The target is an IPExxxVDY family protein from Flavobacteriaceae, or possibly one domain of it: MELIDVMVFIPSFSKDKLICFKEKFLQGYISSDEFYESPKYSLPVLFETENFPEMWNYVLDKQGRSFTFYFENTNKIFCPKAAIQVNIDGSICLVLSVVDLDCAEEYESKLKNSFPDDKCVTSYSYFMPSSREDFYKSL

The starting binder is an antibody Fv: VH: DVKLVESGGGLVKPGGSLKLSCAASGFTFDDYVMSWVRQTPEKRLEWVAIIGWMGKTKYYSDSVKGRFTISRDNAKNTLYLQMSSLKSEDTAMYYCTRDLDGDNPSGVFAYWGQGTSVTVSS VL: DIQMTQSPASLSASVGETVTITCRASGNINNNLAWYQQKQGKSPQLLVYNADNLADGVPSRFSGSGSGTQYSLKINSLQPEDFGSYYCQHSYGVPFTFGGGTKLEIK

Binder residues are marked HC (heavy chain) or LC (light chain) and numbered sequentially along each chain; unmarked residues belong to the target. The site combines helical residues, including K24, F25, E105, E106, Y107 and K110, with loops, notably T74 to F78. In the starting model, CDR-H2 wraps around E106, CDR-H3 reaches between F25, K76 and Y107, and the light chain meets T74, N75 and I77. All structures and binding outcomes here are computed, and none has been measured. Each variant is built on the best design so far, the incumbent, and compared with it.

HC D30S, in CDR-H1, scores about level with the starting design. Neither aspartate nor serine makes lasting contact with the target, so the lost charge probably has little to act on. The incumbent stays.

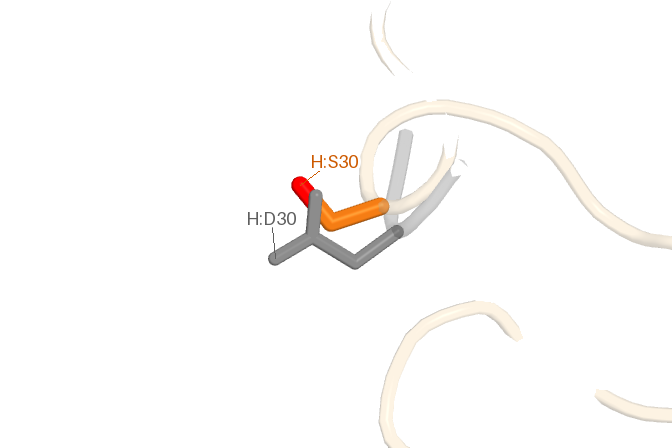
HC D30S, with no target residue near enough to draw; close-ups show the old side chain in gray, the new in orange and target residues in blue. Here and below, any dashes link polar atoms that lie close in one sampled model; the text goes by what most predictions agree on, which may be fewer bonds.

LC N30D, in CDR-L1, brings no appreciable predicted change and is not kept. The asparagine only grazes T74 and N75, whereas the aspartate hydrogen-bonds to T74. Elsewhere the backbone of HC D31 loses its hydrogen bond to K110, which may offset the new one.

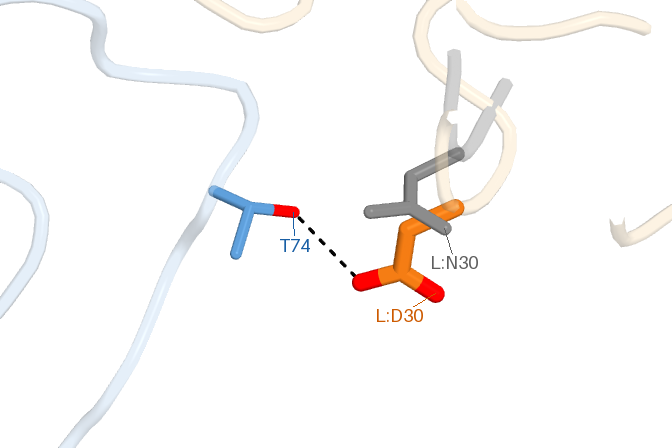
LC N30D beside T74.

Pairing HC W53Y with LC N32L gives a large predicted loss. In the incumbent, the CDR-H2 tryptophan lies against E106, Y107 and K110, and the CDR-L1 asparagine hydrogen-bonds to N75 and the T74 backbone. Tyrosine offers a smaller ring, and leucine has no polar group for those bonds. The variant cannot be placed reliably on the target, so either mutation or both could be responsible, and both are dropped.

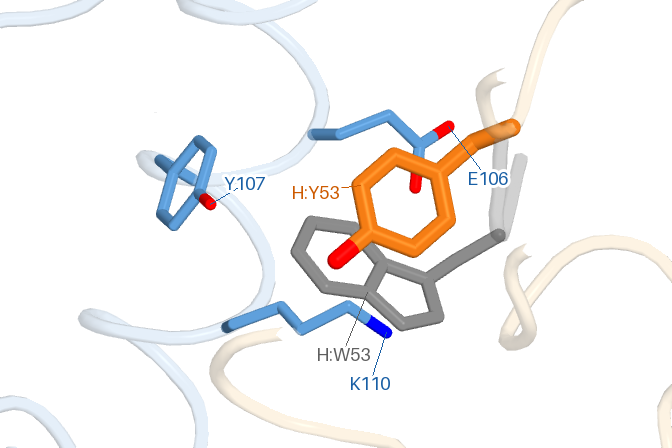
HC W53Y with E106, Y107 and K110.

HC D103Y, in CDR-H3, scores above the incumbent. The aspartate rests against K24 alone; the tyrosine keeps that contact, adds a hydrogen bond to K24 and extends to F25. An aromatic ring plausibly suits the lysine's aliphatic stem and the neighbouring phenylalanine better than a short carboxylate does. This variant becomes the incumbent.

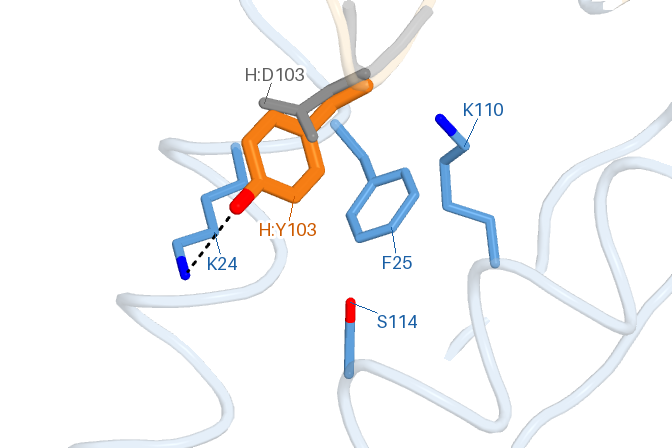
HC D103Y among K24, F25, K110 and S114.

At the next CDR-H3 position, HC N104V produces a predicted loss. The asparagine side chain hydrogen-bonds to Y29, Y107 and the F25 backbone. Valine packs against F25, K76 and Y107 and retains the main-chain bond to K76, but cannot replace the side-chain bonds. In this setting the packing appears insufficient compensation, and the asparagine stays.

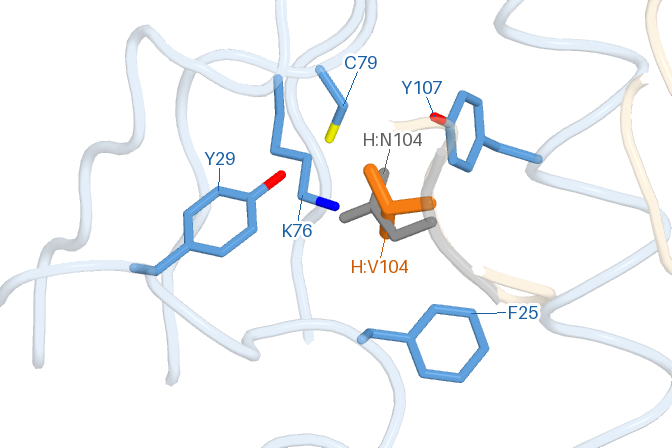
HC N104V surrounded by F25, Y29, K76, C79 and Y107.

HC N104V together with LC G93D scores far above the incumbent. The CDR-L3 glycine only skims T74, N75 and I77, while the aspartate packs against K76. The valine again gives up the asparagine's hydrogen bonds, but now sits against F25 and Q27, away from K76, and LC N30 settles onto T74. Since the valine alone is a predicted loss, LC G93D makes the difference between these two variants, although its effect without the valine is untested. A negative charge beside lysine is a plausible reason, even though no salt bridge is modelled. Both mutations are carried forward.

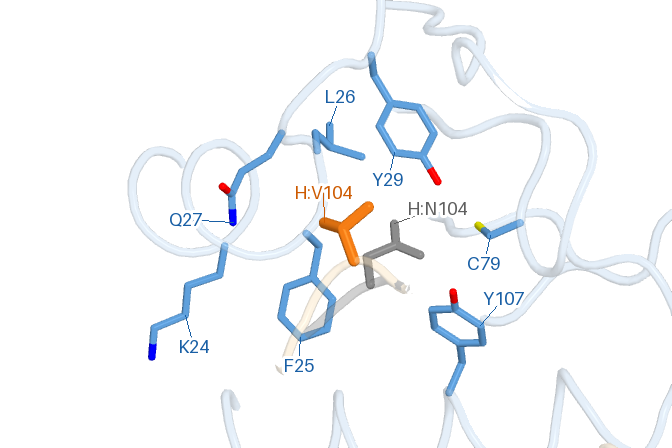
HC N104V, from the variant that also carries LC G93D, near K24, F25, Q27, Y29 and Y107.

LC S91G, in CDR-L3, leaves the prediction essentially where it was. Serine and glycine alike only brush N75 and I77, suggesting that the hydroxyl contributes little. The backbone of HC P105 gains a hydrogen bond to N75, but the incumbent is retained.

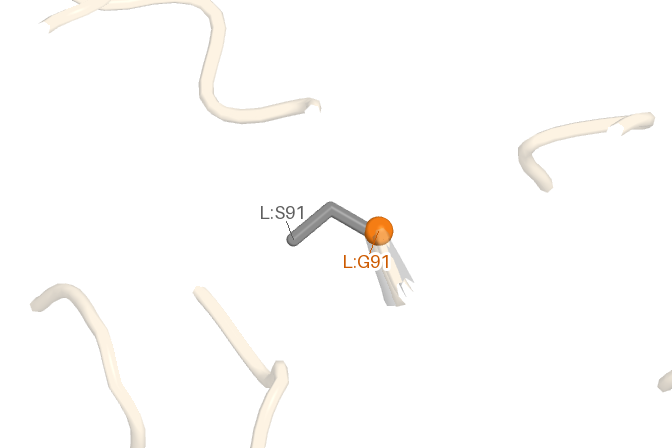
LC S91G, with no target residue close enough to be shown.

On this incumbent, LC N30D scores about even and is set aside. The asparagine now packs against T74 and hydrogen-bonds to its backbone, while the aspartate hardly reaches it. That these contacts can go at no evident cost suggests they are peripheral.

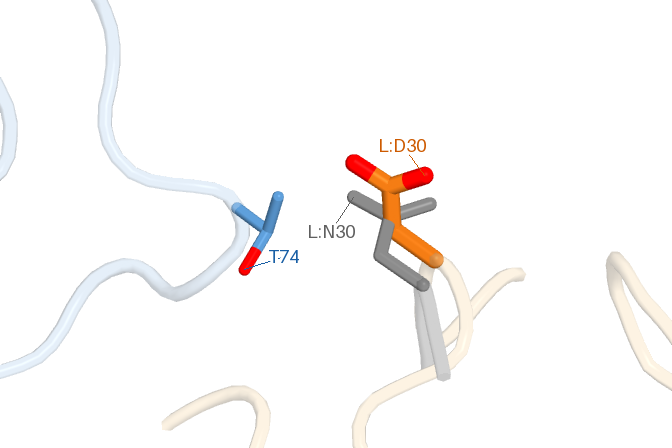
LC N30D and the neighbouring T74.

The combination of HC T57N and LC F96Y scores below the incumbent. The CDR-H2 threonine packs against F78, C103 and E106 and hydrogen-bonds to the backbones of D102 and C103. Asparagine keeps the E106 contacts and leans on D102, but loses those bonds and the packing on F78 and C103. In CDR-L3, phenylalanine rests on I77, whereas the more polar tyrosine makes only glancing contact with I77 and F78. Both positions seem to fit less closely, so the loss cannot be assigned to one, and neither mutation is kept.

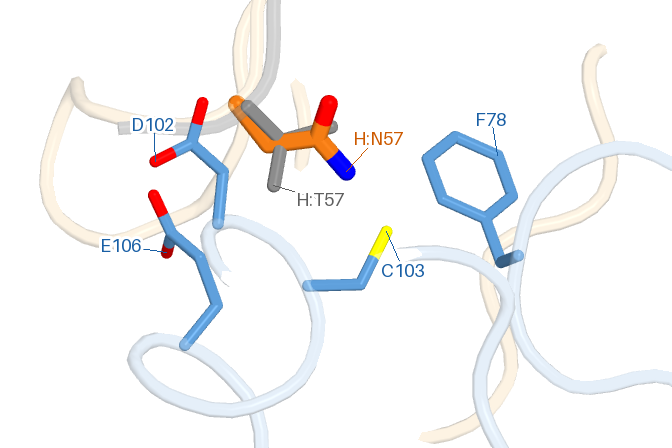
HC T57N with F78, D102, C103 and E106.

A large predicted loss follows from LC D93G with LC F96I. Restoring glycine removes the contact with K76, and LC Y92 loses both its packing on N75 and its main-chain hydrogen bond with K76. Isoleucine still packs on I77, as phenylalanine did. The pattern fits a role for the aspartate in seating CDR-L3, but a cost from removing the aromatic ring cannot be excluded. The incumbent stands.

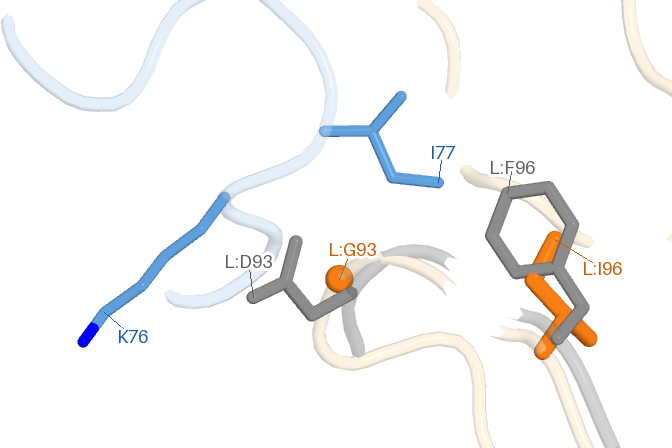
LC D93G and LC F96I beside K76 and I77.

HC M54I, in CDR-H2, yields a predicted gain and becomes the incumbent. Both residues pack against E105, E106 and S109 and bond to E106 through the main chain. The contacts do not explain the gain, particularly as HC W53 and HC T57 lose hydrogen bonds to the target backbone. A branched, less flexible side chain may simply cost less to hold in place.

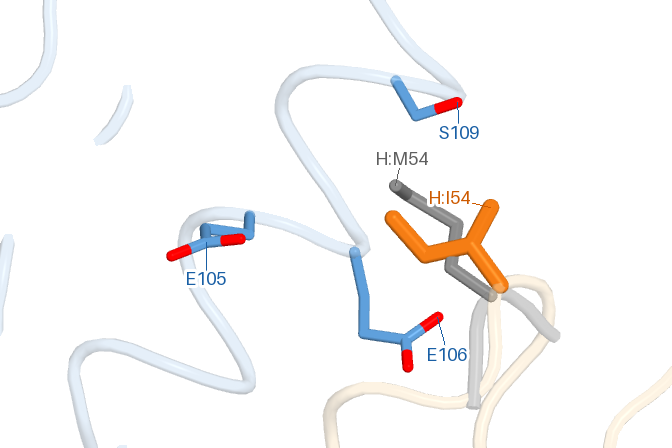
HC M54I against E105, E106 and S109.

With the isoleucine present, LC N30D makes no real predicted difference. The aspartate preserves the asparagine's packing on T74 but not its hydrogen bond to the backbone. Amide and carboxylate thus appear interchangeable in each background examined, and the asparagine remains.

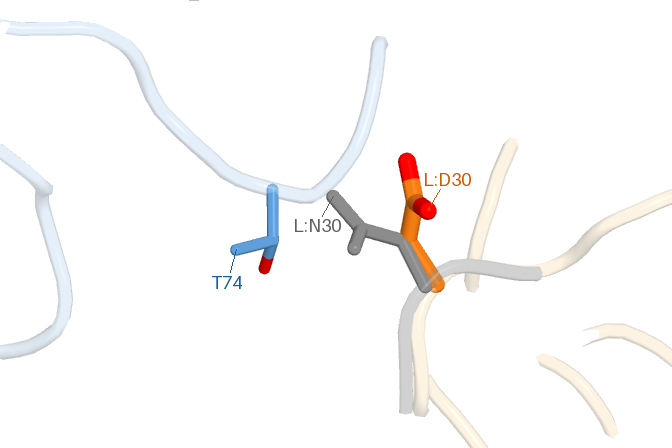
LC N30D next to T74.

HC G55R scores far below the incumbent and is discarded. The glycine belongs to the CDR-H2 turn whose backbone hydrogen-bonds to E106. Arginine might seem a natural partner for this acidic patch, yet no dependable bound structure emerges. The turn probably lacks room for so large a side chain, or needs a conformation that glycine adopts more easily.

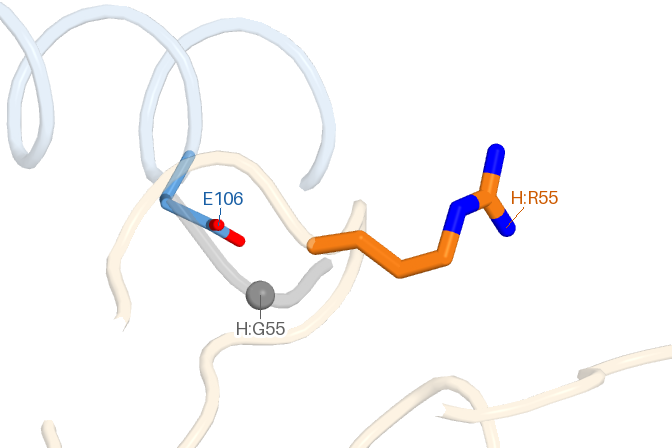
HC G55R near E106.

For LC Y92R with LC F96Y, the result is a predicted loss. LC Y92 lies along T74, N75 and K76 and shares a main-chain hydrogen bond with K76; arginine replaces all this with a bond to the T74 backbone, and brings positive charge near a lysine. The tyrosine at LC 96 fails to hold I77, while HC V33 and HC T57 lose contact with F78. Either mutation could loosen the hold on this loop, and both are left behind.

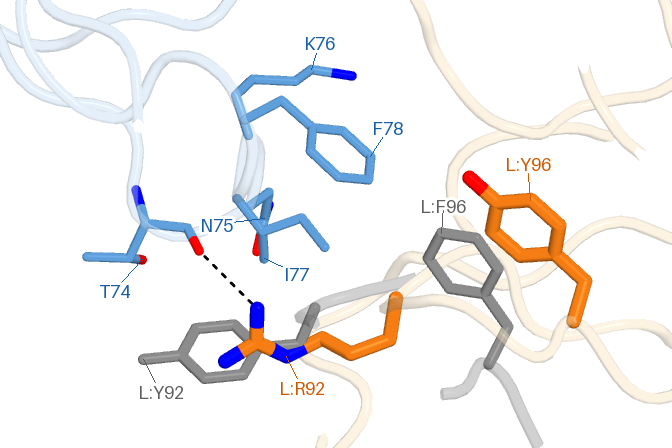
LC Y92R and LC F96Y along T74, N75, K76, I77 and F78.

HC V104L combined with LC Y92H falls far below the incumbent in the prediction. The larger leucine keeps F25 but trades Q27 for Y29 and Y107. Histidine hydrogen-bonds to N75 without reproducing the tyrosine's broad packing or its main-chain bond to K76. HC D101 also loses its bond to Q27, and HC V33 and HC T57 leave F78. The interface seems to shift as a whole, with neither mutation separable as the cause, and the incumbent is unchanged.

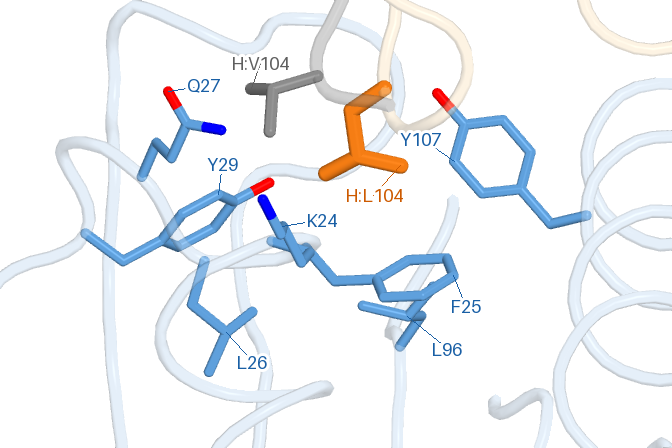
HC V104L among F25, Q27, Y29, L96 and Y107.

The best design overall carries HC M54I, HC D103Y, HC N104V and LC G93D. It scores far above the start, and its interface is modelled with confidence: VH: DVKLVESGGGLVKPGGSLKLSCAASGFTFDDYVMSWVRQTPEKRLEWVAIIGWIGKTKYYSDSVKGRFTISRDNAKNTLYLQMSSLKSEDTAMYYCTRDLDGYVPSGVFAYWGQGTSVTVSS VL: DIQMTQSPASLSASVGETVTITCRASGNINNNLAWYQQKQGKSPQLLVYNADNLADGVPSRFSGSGSGTQYSLKINSLQPEDFGSYYCQHSYDVPFTFGGGTKLEIK

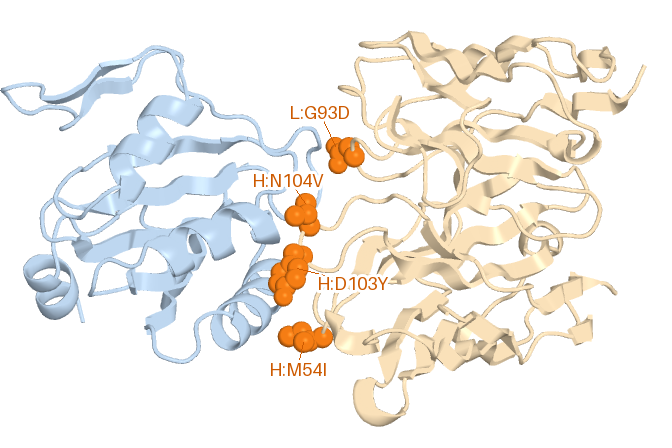
The final complex, with the target in pale blue, the binder in pale orange and side chains that differ from the start as orange spheres.

Against this target, the predictions favor a CDR-H2 turn whose backbone binds E106, with glycine at HC 55 and isoleucine rather than methionine at HC 54. They favor tyrosine at HC 103 over K24 and F25, and an acidic LC D93 beside K76; valine at HC 104 is supported only in that aspartate's company. The best model also relies on aromatic HC W53 against E106, Y107 and K110, LC Y92 along T74 to K76 and LC F96 on I77, with polar HC T57 and LC N32 bonding to the target backbone. These residues were replaced only in paired mutations, so their individual importance is less certain, but every such pair is a predicted loss. HC 30, LC 30 and LC 91 tolerate the small changes tried. The changes to avoid, on these predictions, are arginine in place of HC G55, removing the HC 104 hydrogen bonds without compensation, and substitutions that thin the packing along T74 to F78.